# Mutating a nanobody against a DUF982 domain-containing protein

The target is a DUF982 domain-containing protein from Rhizobiaceae, possibly a single domain of it: MNNPWSKPVVVLIGEPPVETTVETTQAAAWAMIEDWPVEDGPLIDRALIVCAEVDGGKRKPEDARAAFVAAAEEAGVLVSA

The starting nanobody (VHH) is: QVQLVESGGGLVQAGDSLTLSCAASGRLFNIKAMGWFRQHPGKEREFVASINWKGGSTYYADSVKGRFTISRDDVKNMVYLQMNSLKPEDTAVYYCAALEIRIGLGELNLSVYWGQGTQVTVSS

In silico complex, binder last:
């Protein structure tokens, strides 16, 4: 039913930047689409693909968390993971 | 619905070049990006290259930078992967992928479409 990650991820995103706590695959996808400082990149595209696969039941939510952390590191917005 | 068909794989020697093709058909309006992934035996798929569908920006994995080039033909809805200076480590099944993003009625929908894959084998 509700499938939050075992540990939240905090990112600094938006305009102006605000610390945002992300706990689910869906929240991660919204963050990357609406509030990310870059629109494109290898790790964003990969993370969105993993998010889609998690939503389809083909991957574990923790895979999306790992891909999101990698995308946040690439974009320079990771606060804590 | 989007359908992807890869072609162009084969057996080559180290140092050779190959071009992979991906034909896309169906409703492509909401495609954000297309790209190539590869899967080595017994491992998860890994990112190889992507191209943004609207702006044309390209991105590559570090292991292929300078050797592989992704490009597209908007008229034919084709995506290509030019693979130069191939190494035995490039041996894998290569998959074309398309990422679709739909936003409507306050809902976010993500879809990923995959081709069936094409084998690339690089002998030493």
């Amino acid at each position: 039913m509700n499938n939050p990650w075992s540990k939240p991820v905090v990112v600094l995103i938006g305009e102006p930047p605000v610390e945002t706590t992300v706990e689910t695959t869906q929240a991660a996808a919204w963050a990357m689409i609406e509030d990310w400082p870059v629109e494109d990149g290898p790790l964003i595209d990969r993370a969105l693909i993993v998010c889609a696969e998690v939503d389809g039941g083909k991957r574990k939510p923790e895979d999306a968390r790992a891909a999101f952390v990698a995308a946040a590191e690439e974009a320079g917005v990771l606060v804590s993971a | 619905q989007v359908q992807l068909v890869e072609s162009g794989g084969g057996l080559v020697q180290a140092g050779d070049s190959l071009t992979l093709s991906c034909a896309a058909s169906g409703r492509l309006f909401n495609i954000k990006a297309m790209g190539w992934f590869r899967q080595h035996p017994g491992k998860e798929r890994e990112f190889v290259a992507s191209i943004n569908w609207k702006g044309g920006s390209t991105y590559y994995a570090d292991s292929v930078k300078g050797r592989f080039t992704i490009s597209r033909d908007d008229v034919k809805n084709m995506v290509y992967l030019q693979m130069n200076s191939l190494k035995p480590e490039d041996t894998a099944v290569y998959y074309c992928a398309a990422l679709e993003i739909r936003i409507g009625l306050g809902e976010l929908n993500l879809s990923v479409y995959w081709g069936q894959g094409t084998q690339v084998t690089v002998s030493s």

The site combines a largely hydrophobic helical surface (target A29, W30, I33, L48, I49, C51 and A52) with an acidic patch (target E39, D40 and D45). The nanobody's CDR3 lies against the helices, while CDR1 and CDR2 reach the acidic residues. Numbering is sequential along each chain, rather than following an antibody scheme.

All structures and binding effects here are computational predictions, not measurements. Every mutation is in the nanobody, and each mutant is compared with the baseline, the best design up to that point.

## A33R/L108W

Computed binding goes down with A33R/L108W. In the baseline, CDR1 residue A33 only grazes target D45, and CDR3 residue L108 rests on target A29, W30 and I33. Both replacements are much larger and may be hard to accommodate, but the mutant cannot be placed reliably, so the cause is unresolved.

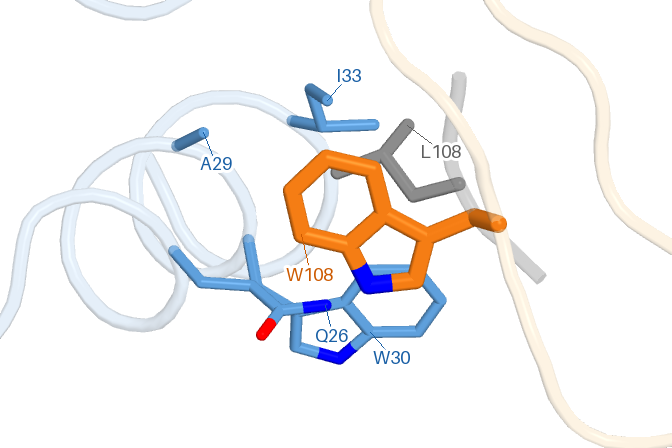
L108W near target Q26, A29, W30 and I33, with the old side chain gray, the new one orange and target residues blue. Dashes in these pictures mark polar contacts in a single prediction; some don't hold up in repeat predictions, and the text doesn't count them.

## F29S/L105G

F29S/L105G leaves computed binding essentially unchanged. Neither position 29 in CDR1 nor position 105 in CDR3 touches the target consistently, before or after, which probably explains why two hydrophobic side chains can go unmissed. The baseline is kept.

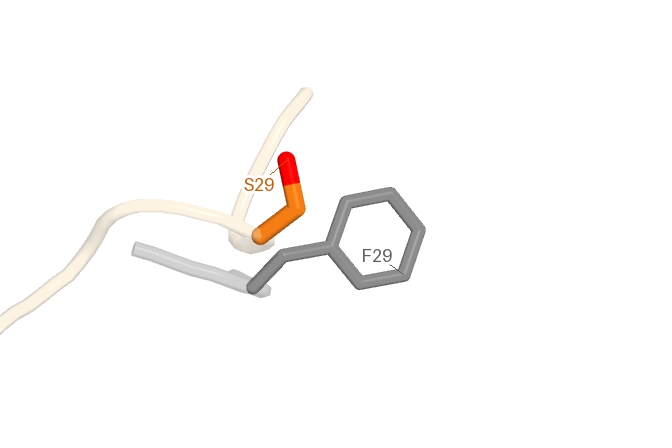
F29S, with no target residue near enough to draw.

## V112I

V112I lowers computed binding. The CDR3 valine sits against target I49 and A52, and with isoleucine the model finds no dependable binding mode. The mutation adds just one methylene group, suggesting that this spot has little spare room.

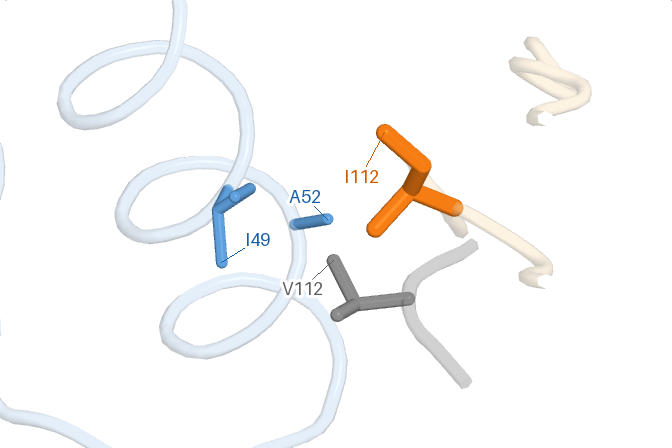
V112I beside target I49 and A52.

## K32I

With K32I, computed binding falls. The CDR1 lysine forms salt bridges with target D40 and D45 and lies against target L48. The mutant's position on the target is uncertain, but a short, branched, uncharged side chain is plausibly a poor match for such acidic surroundings.

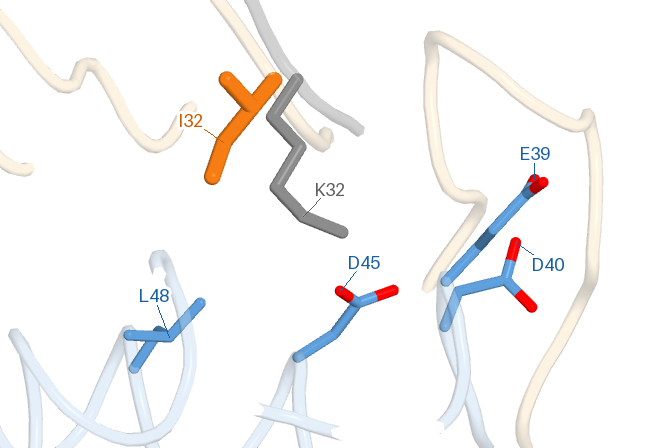
K32I among target E39, D40, D45 and L48.

## A33F

A33F sends computed binding sharply up. Where alanine hardly reached target D45, phenylalanine packs against target D45, L48 and I49. The ring probably fills vacant space and buries hydrophobic helical surface.

Other contacts shift too. Nanobody L108 gains a backbone hydrogen bond to target Q26, and V112 reaches target E53, while K32 loses its salt bridge to target D45. A33F becomes the baseline.

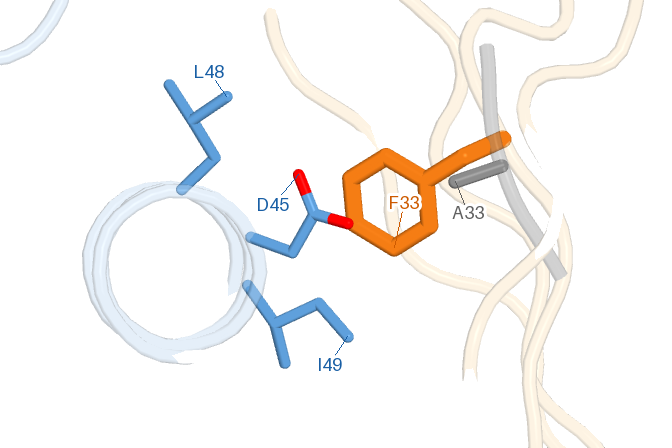
A33F against target D45, L48 and I49.

## L108F/S111D

Computed binding drops for L108F/S111D, both in CDR3. Phenylalanine keeps leucine's contacts with target A29, W30 and I33 and packs against target Q26, but the backbone hydrogen bond to that residue disappears. Aspartate, like serine, only brushes target A52. The lost bond or the added negative charge could be responsible.

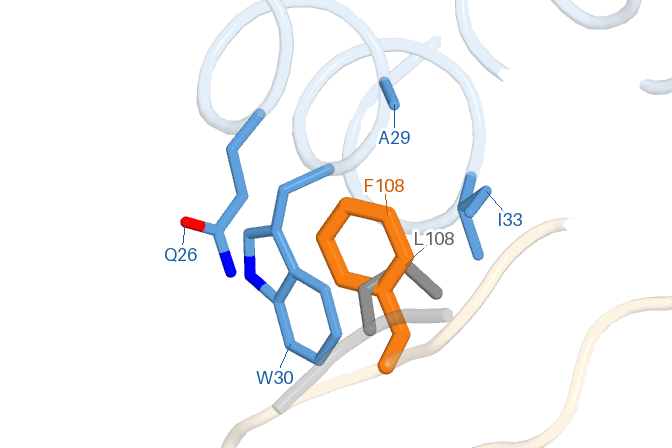
L108F beside target Q26, A29, W30 and I33.

## L99R/L110W

L99R/L110W brings a steep fall in computed binding, and no convincing complex emerges. Both CDR3 leucines cover nonpolar surface: L99 meets target L48 and I49, and L110 meets target C51 and A52. Arginine would bring a charge into this area and tryptophan considerable bulk, and either might disrupt the fit.

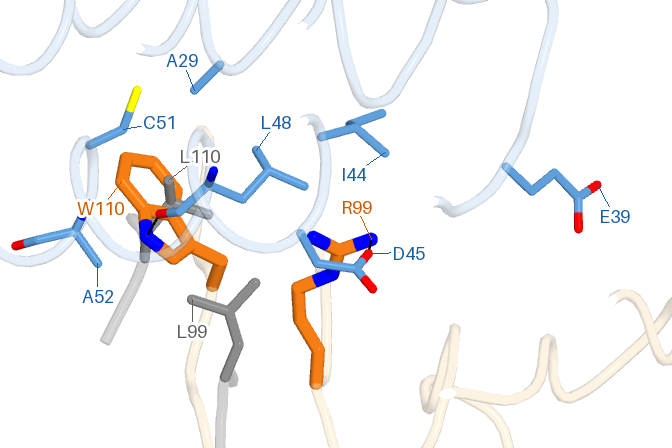
L99R/L110W near target residues including D45, L48, C51 and A52.

## G106F/S111G

For G106F/S111G, computed binding goes down. Position 106 in CDR3 loses its faint contact with target W30, and position 111 still just skims target A52. Such small contact changes do not explain the result, although moving a glycine may alter the loop's preferred shape.

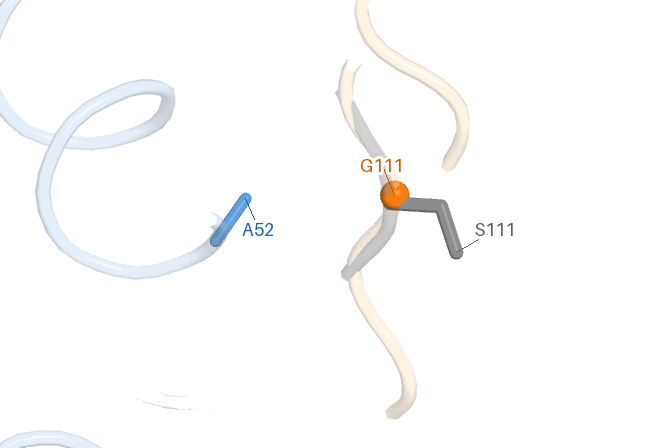
S111G next to target A52.

## L110Q

L110Q reduces computed binding. Glutamine preserves leucine's contacts with target C51 and A52 and adds a hydrogen bond to target D55. A likely explanation is that the new bond does not repay the cost of taking a polar amide out of water and setting it against a nonpolar patch.

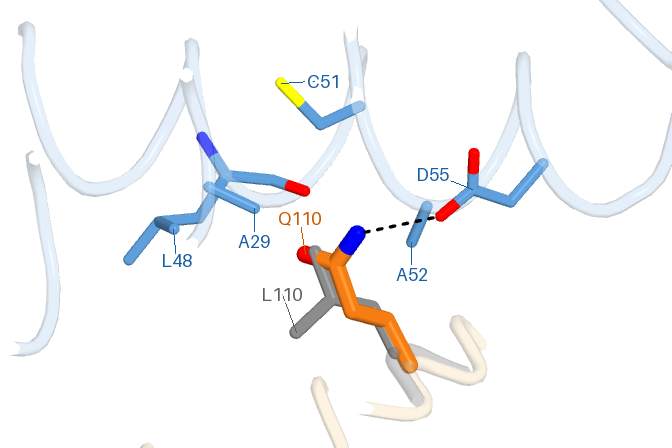
L110Q near target A29, L48, C51, A52 and D55.

## F33L/N52F

Computed binding plunges with F33L/N52F, and the nanobody's placement becomes unreliable. Leucine replaces the ring that covers target D45, L48 and I49. In CDR2, phenylalanine cannot supply the side-chain hydrogen bond that N52 makes to target D40. The two effects cannot be separated.

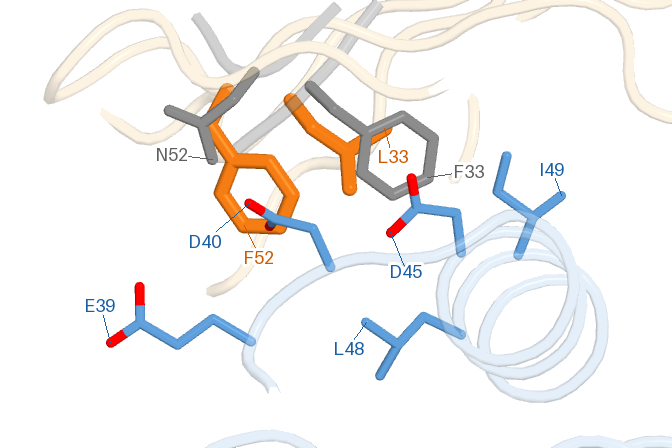
F33L/N52F near target E39, D40, D45, L48 and I49.

## F33H/Y59R

F33H/Y59R takes computed binding far below the baseline. Histidine is smaller and more polar than the phenylalanine it replaces beside target L48 and I49. Arginine replaces a CDR2 tyrosine that lies along target D40, G41 and P42. With no trustworthy model of the complex, lost packing at either position remains only a possible cause.

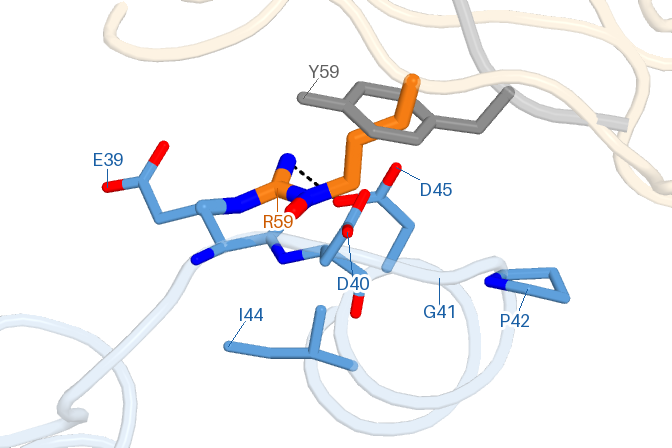
Y59R beside target residues including E39, D40, G41 and P42.

## F33T

F33T alone causes a large drop in computed binding. Threonine touches target D45 and hydrogen bonds to it, but no longer reaches target L48 or I49. Nanobody K32 regains its salt bridge to target D45, while S50 loses a hydrogen bond to the same residue. As with alanine, a small side chain appears to leave hydrophobic surface uncovered, and the new polar contacts do not compensate.

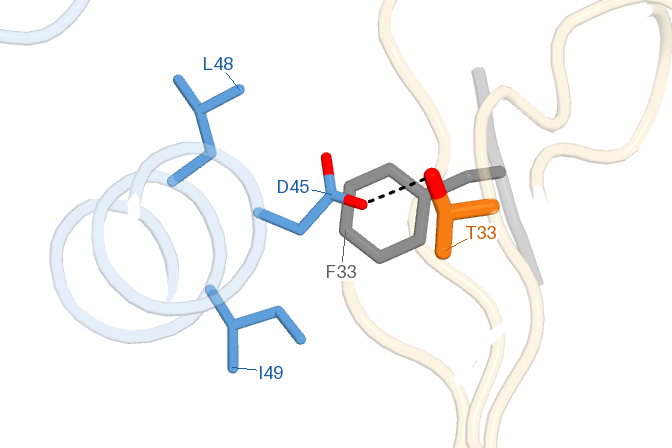
F33T near target D45, L48 and I49.

## F33Y/L108Y

Computed binding goes down heavily with F33Y/L108Y. Nanobody Y33 hydrogen bonds to the backbone of target D45 and packs against target D45 and I49, but not L48. Y108 retains leucine's packing partners and also lies against target Q26, bonding to its backbone.

Around target D40, nanobody Y59 gains a hydrogen bond, but K32 loses its salt bridge and N52 its packing. The larger side chains may shift the interface, although these contacts do not clearly account for so large a loss.

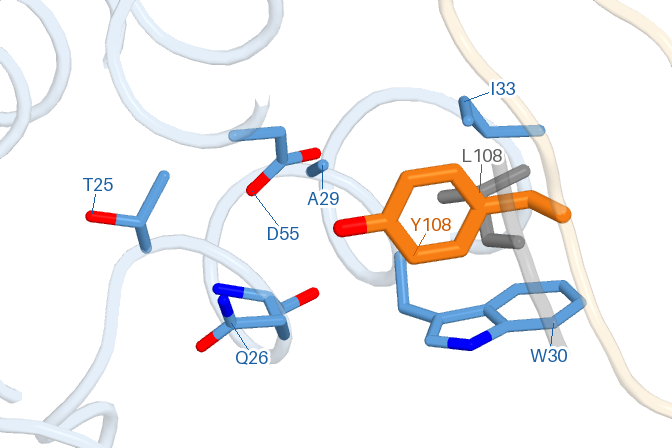
L108Y near target residues including Q26, A29, W30 and I33.

## Y59I/I101V

Y59I/I101V raises computed binding. Isoleucine covers target D40, G41 and P42 as tyrosine did, and the shorter valine in CDR3 still meets target I33. Nanobody S57 gains a hydrogen bond to target D40, while K32 and N52 lose their interactions with it.

The contacts offer no clear reason for the gain, and neither mutation can be credited alone. They do suggest that the K32 salt bridge is dispensable in this setting. Both mutations join A33F in the baseline.

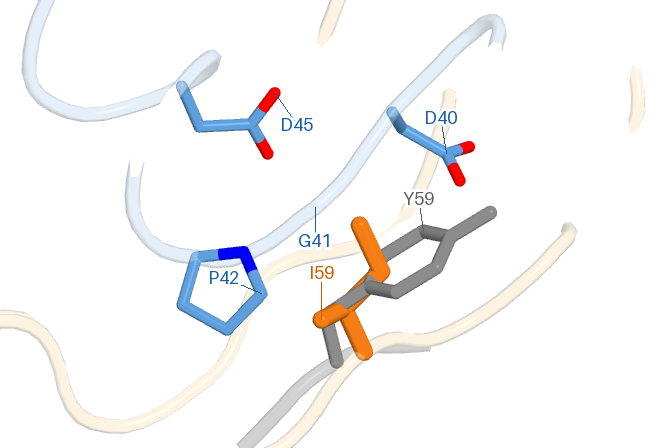
Y59I alongside target D40, G41, P42 and D45.

## L108H/S111V

With L108H/S111V, computed binding declines. Histidine keeps target W30 and I33 as partners and adds packing and a hydrogen bond to target E34, but gives up target A29 and the backbone bond to Q26. Valine at 111 remains at the fringe of target A52. Nanobody I103 also loses contact with target W30, and L110 with target C51, suggesting that CDR3 sits less snugly.

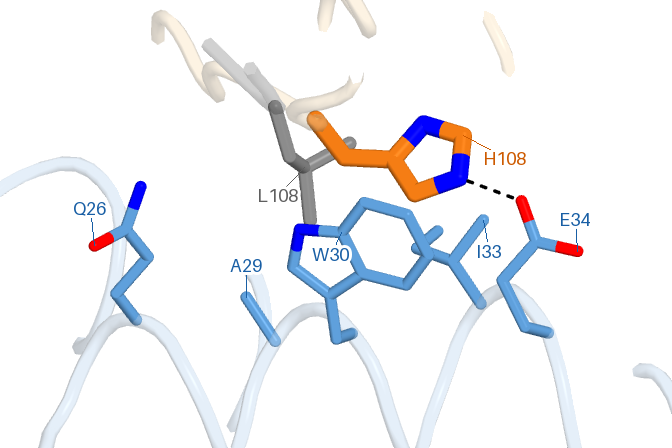
L108H among target Q26, A29, W30, I33 and E34.

## G55D/I59Y

Computed binding goes up with G55D/I59Y, both in CDR2. The restored tyrosine packs against target D40 and G41, though not P42. Target D40 regains its salt bridge with nanobody K32 and its hydrogen bond with N52, and loses the bond with S57. Nanobody L110 no longer touches target C51.

Glycine 55 had no consistent contact, whereas the new aspartate lies near target E39, a pairing of like charges that would normally be unfavorable. The restored polar contacts may outweigh it, but neither mutation is tested alone. This mutant becomes the baseline.

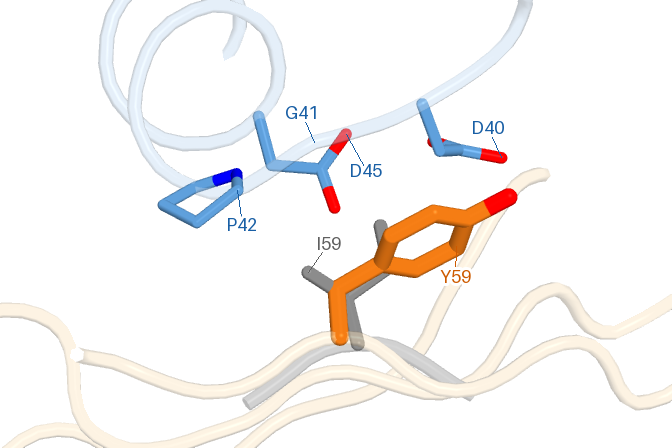
I59Y beside target D40, G41, P42 and D45.

## What this target wants from a binder

The best design carries A33F/G55D/I101V, with position 59 back to tyrosine. Its computed binding is far above that of the starting nanobody, and its interface is modelled with confidence.

Its sequence is: QVQLVESGGGLVQAGDSLTLSCAASGRLFNIKFMGWFRQHPGKEREFVASINWKDGSTYYADSVKGRFTISRDDVKNMVYLQMNSLKPEDTAVYYCAALEVRIGLGELNLSVYWGQGTQVTVSS

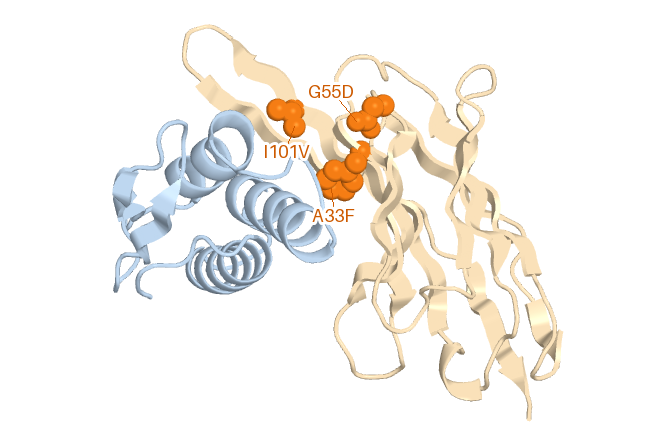
The final complex, with the target pale blue, the nanobody pale orange and side chains that differ from the start as orange spheres.

The predictions most clearly favor phenylalanine at nanobody position 33, which in the final model packs against target D45 and I49. Alanine and threonine do far worse there, and leucine, histidine, tyrosine and arginine appear only in unsuccessful double mutants.

Along the helices, the predictions favor aliphatic CDR3 side chains of modest size. Nanobody L99, L110 and V112 cover target L48, I49 and A52, while V101, I103 and L108 cover target A29, W30 and I33. Framework F37 and W114 add packing on target I49, and framework E44 forms salt bridges with target R46 and R59.

At the acidic patch, the predictions favor keeping nanobody K32. In the final model it pairs with target D40, while nanobody N52 and S50 hydrogen bond to target D40 and D45, respectively. Position 59 accommodates tyrosine or isoleucine, and the individual value of nanobody D55 and V101 is unresolved.

The predictions argue against enlarging V112 to isoleucine and against trading hydrophobic packing for a hydrogen bond at position 33 or 110. They also discourage rings at 108, although these are only ever tested alongside another mutation.